# Nanobody design review: barrier-to-autointegration factor

The target is barrier-to-autointegration factor: MTTSQKHQDFVAEPIGDKSLGTLVGIGDVLGRKLEDKGFDKAYVVLGQFLVLKDLFREWLKDTCGANAKQSRDCYGCLKEWCDAFL

The starting nanobody, numbered sequentially along its chain, is: EVQLVESGGRLVRTGGSLRLSCAASGYTSDLYVDGWFRQAPGKEREVVAAIPSSGGAPWYADSVKGRFTISRDNAKNTVYLQMNSLKPEDTAVYYCARVVFRKRGGGVTRAVKYWGQGTQVTVSS

Co-folded model of the target and the binder:
Amino acid sequence: MTTSQKHQDFVAEPIGDKSLGTLVGIGDVLGRKLEDKGFDKAYVVLGQFLVLKDLFREWLKDTCGANAKQSRDCYGCLKEWCDAFL
Amino acid sequence: EVQLVESGGRLVRTGGSLRLSCAASGYTSDLYVDGWFRQAPGKEREVVAAIPSSGGAPWYADSVKGRFTISRDNAKNTVYLQMNSLKPEDTAVYYCARVVFRKRGGGVTRAVKYWGQGTQVTVSS
Repeated sequence: MTTSQKHQDFVAEPIGDKSLGTLVGIGDVLGRKLEDKGFDKAYVVLGQFLVLKDLFREWLKDTCGANAKQSRDCYGCLKEWCDAFL
Repeated sequence: EVQLVESGGRLVRTGGSLRLSCAASGYTSDLYVDGWFRQAPGKEREVVAAIPSSGGAPWYADSVKGRFTISRDNAKNTVYLQMNSLKPEDTAVYYCARVVFRKRGGGVTRAVKYWGQGTQVTVSS
């Protein structure tokens, strides 16, 4: 898997109170849609990932309209983060 | 330290309705996500619905969308699953789960998942 600088930066440290924009695949447009649905921090999205696992990508598409690349990248980054820190 | 107890599972007819409850007790932070899962005989446990503590929108698996509703009563620390238009395929042991986040200094650093013991739902033809 080819990883971006954003991906590498995200997985390098604990999640803390990072904003939605730090999530790989989540820019201003998708971030706003997530906020409108009540998901305002990266760790809240991490919570969805931990509950939904393989269905996380479906949730991301349903909630903010993520395309296949965006949802795959976000999933992969969160999975790697969890493998490293959880 | 978190205990989850499901209730409400029983035998119902196809097309019927049923409401499951998941009462949570013990220490919890304000940061958690609840989910309802089910496991049919011979199959793996699958998530059917999720609801975050933050007030974010609930989510549903395609197989139950439009038929099931997850909700939460914060005063009772209880999560519900309202199941309508039940089908034989919905027969399973239903479990609730809660992922609790722990904050230390600079924000969220750990997550722990807790499971209930399950409640049996059987949908007859």

All structures and outcomes described here are computed predictions, and none has been measured.

1. The first candidate applies S54A+F101P to the starting design, the initial reference. Binder Ser54 in CDR2 hydrogen-bonds to the backbone of target Gly38, and Phe101 in CDR3 rests against target Gly47. The candidate ranks lower and is dropped. It yields no reliable pose, so contacts cannot explain why. Losing the hydroxyl or constraining the loop with proline could each contribute.

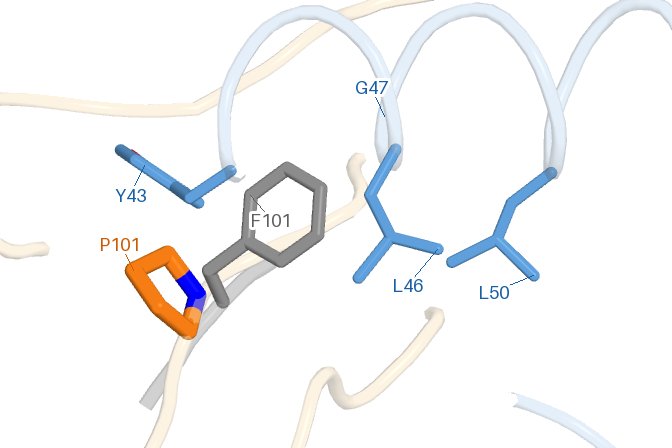
F101P is shown near target Tyr43, Leu46, Gly47 and Leu50, with the old side chain gray, the new one orange and target residues blue. Only one of the repeated predictions is pictured each time, with dashes for its possible hydrogen bonds; some don't hold up in repeat predictions, and the text doesn't count them.

2. F101P+K103R changes the same ring over target Gly47, along with CDR3 Lys103, which grazes target Asp17. Predicted affinity falls, and the reference stands. Again the binding pose is uncertain. Proline is common to both candidates and is the likelier cause, though it is not tested alone.

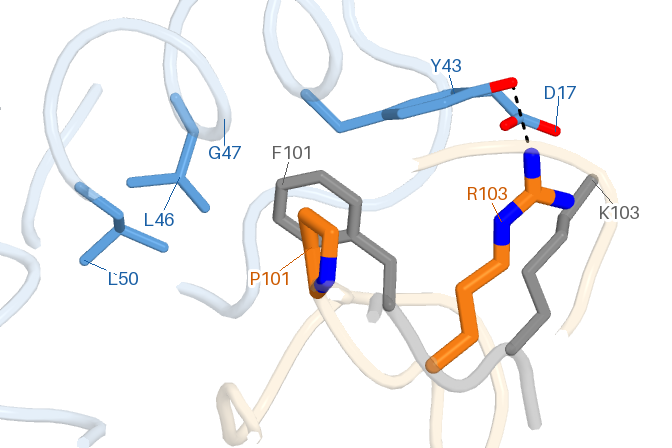
F101P+K103R is shown with target Asp17, Tyr43, Leu46, Gly47 and Leu50.

3. L31Y replaces a CDR1 leucine that lies against target Tyr43. Predicted affinity rises, making this the reference. Tyr31 touches both Tyr43 and Val44 of the target, and its ring probably helps by covering more of that helix. Elsewhere, binder Ala111 meets target Leu86, while binder Ser54 and Val108 lose their hydrogen bonds to the target backbone at Gly38 and Gly16, respectively.

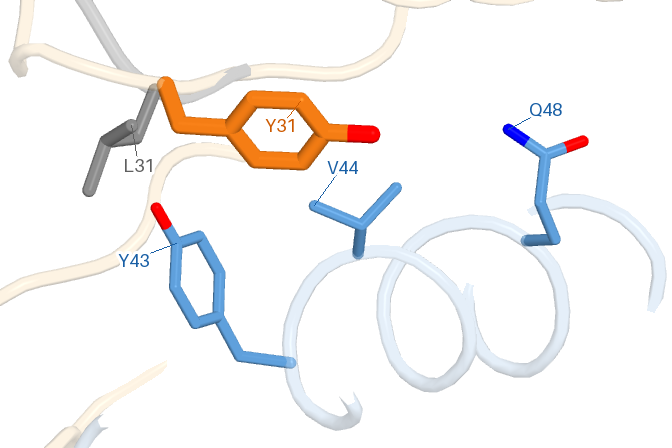
L31Y is shown with target Tyr43, Val44 and Gln48.

4. K103F+G107Y alters two CDR3 residues: Lys103, now in a salt bridge with target Asp17, and Gly107, which only brushes target Gly16. This candidate ranks far higher, and both mutations carry forward. Phe103 lies against target Tyr43, as binder Phe101 now does, and Tyr107 covers the target loop at Pro14, Ile15 and Gly16. Binder Val108 trades packing against target Ile15 for a backbone hydrogen bond with it, and binder Ala111 leaves target Leu86. Added nonpolar burial plausibly outweighs the lost salt bridge, but this comparison cannot divide the credit.

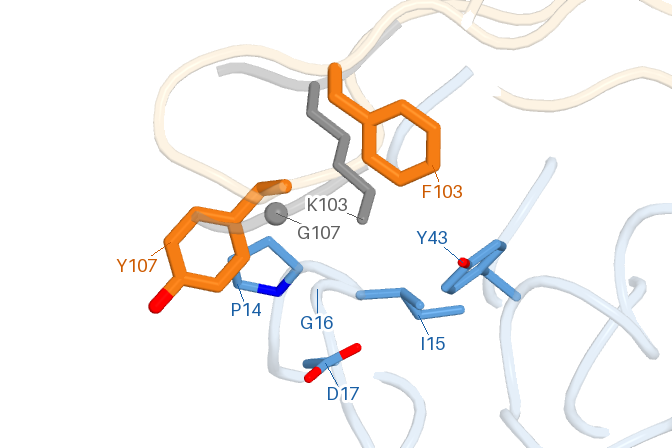
K103F+G107Y is shown with target Pro14, Ile15, Gly16, Asp17 and Tyr43.

5. S29D changes a CDR1 serine that has no lasting contact with the target. The ranking is essentially unchanged, so Ser29 stays. The aspartate finds no partner either, and its charge presumably remains in solvent.

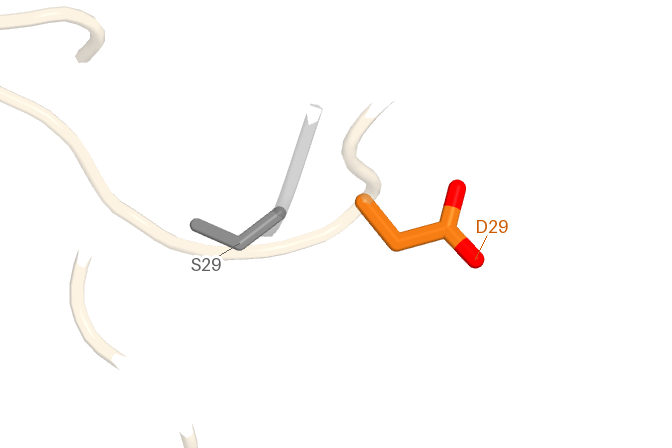
S29D is shown, with no target residue near enough to draw.

6. F101L shrinks the CDR3 side chain that now touches target Tyr43, Leu46, Gly47 and Leu50. The candidate ranks higher and becomes the reference. Leu101 keeps only Tyr43 and Leu46 as partners, so contacts alone do not explain the gain. A smaller hydrophobic group may fit more easily where the binder's rings already surround target Tyr43, without the backbone restriction of proline.

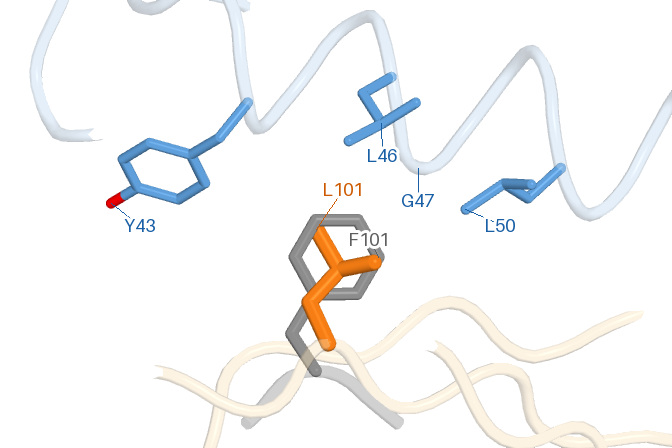
F101L is shown with target Tyr43, Leu46, Gly47 and Leu50.

7. A50F enlarges a CDR2 alanine that just reaches target Val51 and Leu52. Predicted affinity falls, and Ala50 is retained. Phe50 contacts target Gln48, Val51, Leu52 and Trp59, so the loss comes despite broader contact. The ring probably crowds a space better suited to a methyl group.

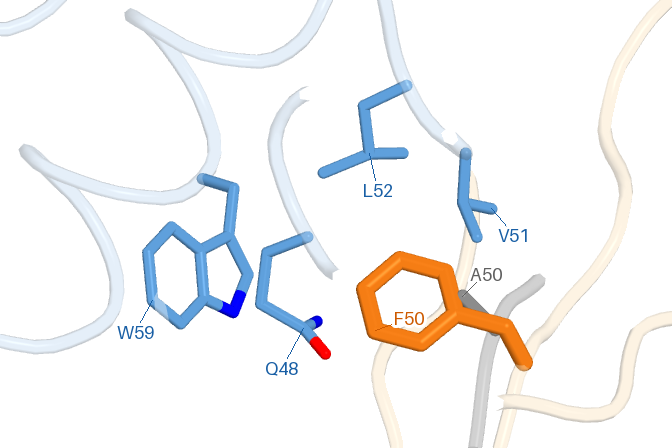
A50F is shown with target Gln48, Val51, Leu52 and Trp59.

8. R110S removes a CDR3 charge in glancing contact with target Leu86. Predicted affinity holds steady, and the reference is kept. Serine makes the same marginal contact, suggesting that the arginine's length and charge add little.

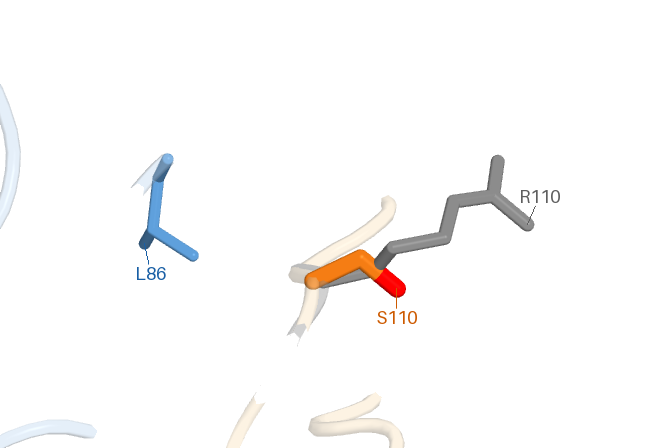
R110S is shown with target Leu86.

9. G55E adds an acidic side chain at CDR2 Gly55, which has no stable target partner. The candidate ranks about level and is not adopted. Glu55 skims target Lys37 and Gly38 without forming a salt bridge, apparently too loose an approach to matter.

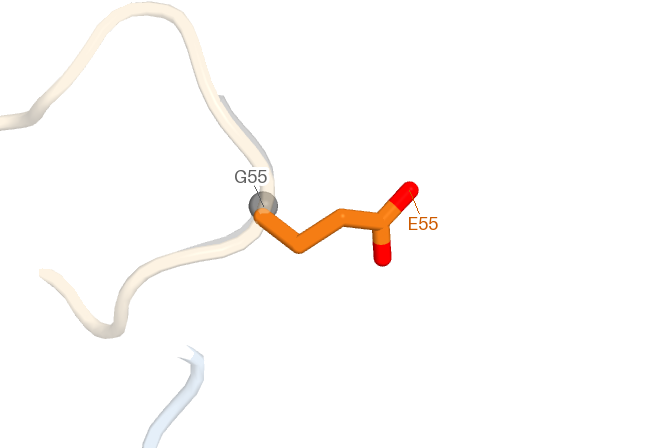
G55E is shown, with no target residue within drawing distance.

10. G55S gives the same unengaged glycine a small polar side chain. The ranking hardly moves, and Gly55 remains. Serine also only grazes target Lys37 and Gly38, so this position seems to tolerate either substitution while gaining from neither.

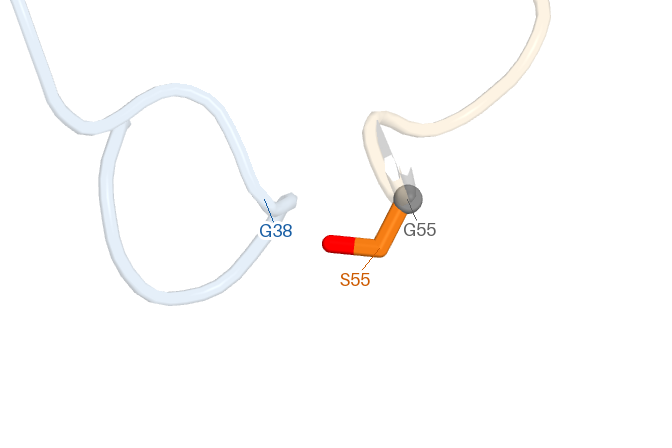
G55S is shown with target Gly38.

11. Y107I replaces the CDR3 ring lying over target Pro14, Ile15 and Gly16. Predicted affinity is about the same, and Tyr107 stays. Isoleucine covers the same residues, which suggests that this target loop has no particular need for a ring or a hydroxyl.

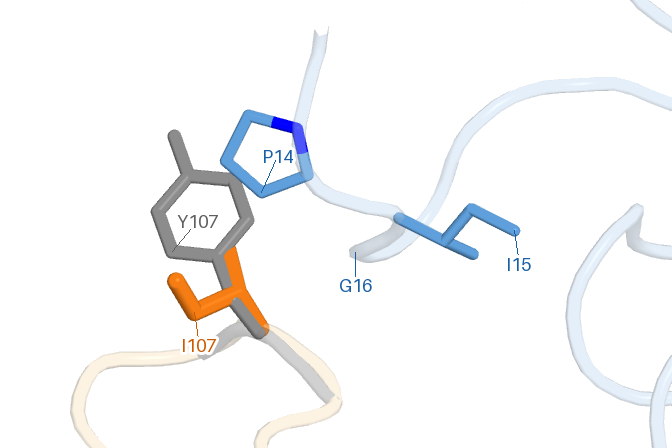
Y107I is shown with target Pro14, Ile15 and Gly16.

12. K113Q neutralizes CDR3 Lys113, which hydrogen-bonds to the backbone of target Leu50 in the starting design but now only brushes Leu50 and Val51. The candidate ranks alongside the reference and is set aside. Gln113 lightly touches target Leu50 and Lys53, and the charge appears dispensable.

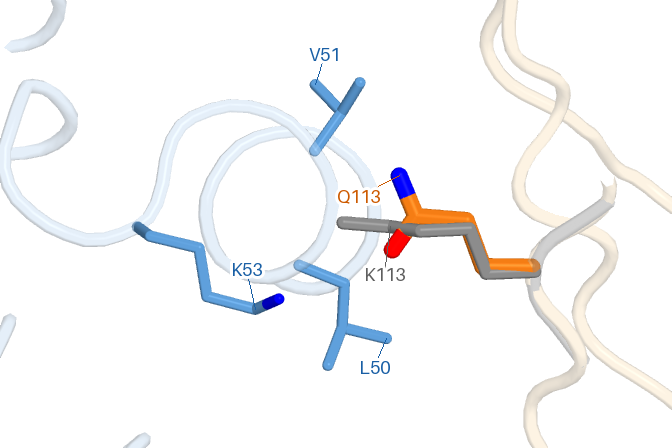
K113Q is shown with target Leu50, Val51 and Lys53.

13. F103L puts leucine in place of the CDR3 ring resting on target Tyr43. Predicted affinity falls sharply, so Phe103 is kept. Leu103 makes no sustained contact with the target, probably because it lacks the reach and flat face needed to engage the tyrosine. This single mutation isolates the importance of Phe103 and supports a role for it in candidate 4. The same substitution helps at binder position 101, so the two sites have different needs despite sharing a partner.

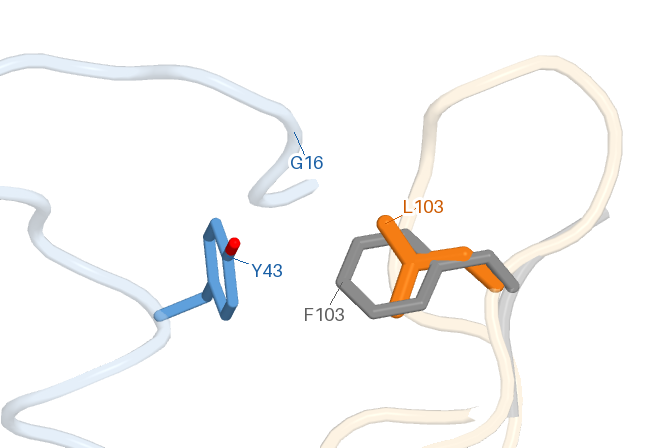
F103L is shown with target Gly16 and Tyr43.

14. V99F enlarges a CDR3 valine seated against target Leu50 and Val51. There is no clear change in rank, and Val99 remains. Phe99 has the same partners, but binder Val47 loses contact with target Leu55, and binder Trp59 loses its hydrogen bond to target Asp62. Binder Lys113 also comes near the like charge of target Lys53. These shifts may cancel any benefit from the larger ring.

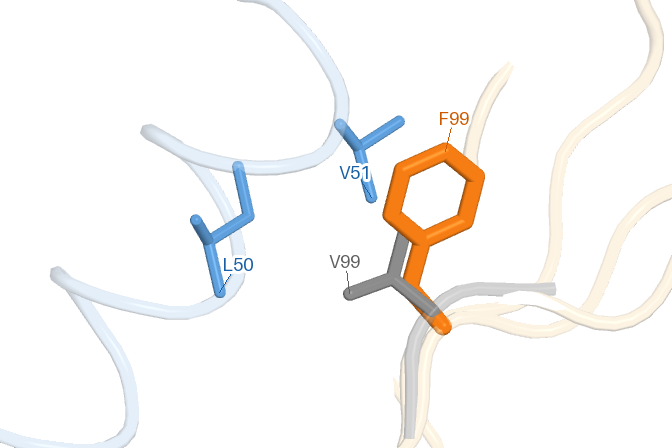
V99F is shown with target Leu50 and Val51.

15. K113I makes a hydrophobic substitution for the CDR3 lysine at the fringe of target Leu50 and Val51. Predicted affinity stays level, leaving the reference in place. Ile113 has no persistent contact. Together with the glutamine result, this suggests a peripheral position.

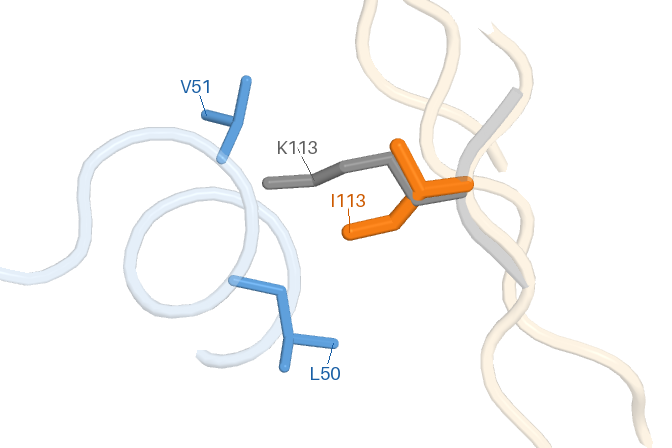
K113I is shown with target Leu50 and Val51.

16. T109F introduces a ring at CDR3 Thr109, which lightly touches target Phe85 and Leu86. The candidate ranks much the same and is not carried forward. Phe109 still only skims those terminal residues, apparently finding no pocket to fill.

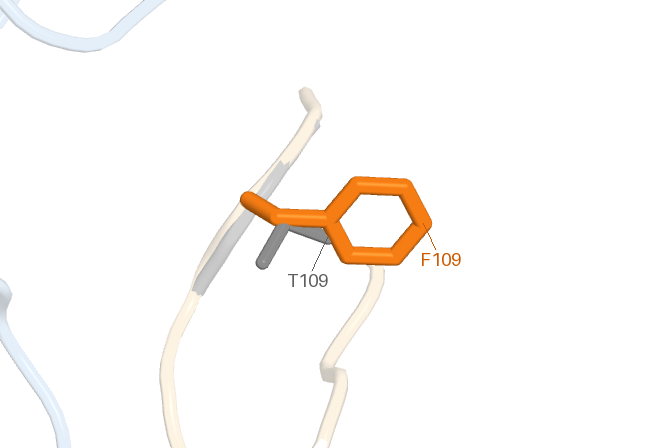
T109F is shown, with no target residue close enough to include.

17. W59L+T109L changes that same threonine beside target Phe85 and Leu86, together with CDR2 Trp59, which sits against target Leu52, Leu55 and Trp59 and hydrogen-bonds to target Asp62. The pair ranks lower and is dropped. Leu59 retains target Leu52 and Trp59 but loses Leu55 and the hydrogen bond, while Leu109 remains marginal. Binder Ala57 stops packing against target Lys37, and binder Val108 gains contact with target Ile15 and Leu46. Losing the indole, with its broad face and hydrogen-bond donor, is the likelier cause, although W59L is not tested alone.

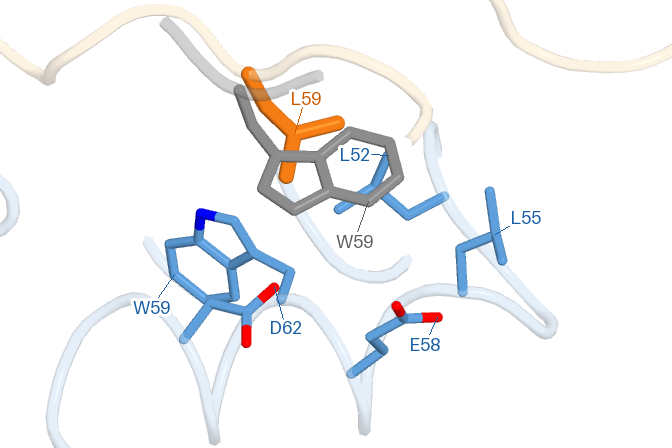
W59L is shown with target Leu52, Leu55, Glu58, Trp59 and Asp62.

The best design overall is candidate 6, which carries L31Y+F101L+K103F+G107Y, ranks far higher than the start and has a confidently predicted interface. Its sequence is: EVQLVESGGRLVRTGGSLRLSCAASGYTSDYYVDGWFRQAPGKEREVVAAIPSSGGAPWYADSVKGRFTISRDNAKNTVYLQMNSLKPEDTAVYYCARVVLRFRGGYVTRAVKYWGQGTQVTVSS

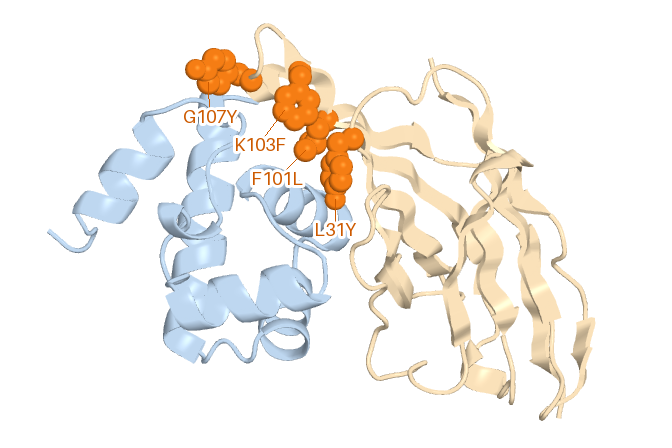
The final complex is shown with the target pale blue, the binder pale orange and the side chains that differ from the start as orange spheres.

The predictions favor a largely hydrophobic interface, with close attention to target Tyr43. Around it, the binder does best with tyrosine at 31, leucine at 101 and, most clearly, phenylalanine at 103. Tyrosine or isoleucine at binder 107 covers the target loop from Pro14 to Gly16, while binder Val108 makes a backbone hydrogen bond to target Ile15 and touches target Trp81.

Along the target's helical surface from Gly47 to Leu55, binder Val33, Val99 and the framework residues Phe37 and Val47 supply nonpolar contact. Binder Trp59 appears worth keeping for both its packing and its hydrogen bond to target Asp62. Binder Pro52 meets target Phe39, binder Ala57 pairs its backbone with target Lys37, and binder Lys65 forms a salt bridge with target Asp62, though none of these is varied. Also untested is binder Asp62, which lies near the like charges of target Glu58 and Asp62.

The predictions argue against trading the ring at binder 103 for leucine and against a bulky ring at 50. On the weaker evidence of paired mutations, they also disfavor proline at 101 and leucine at 59. Extra bulk at 99 brings no predicted gain, nor do the substitutions tried at the binder's peripheral positions 29, 55, 109, 110 and 113.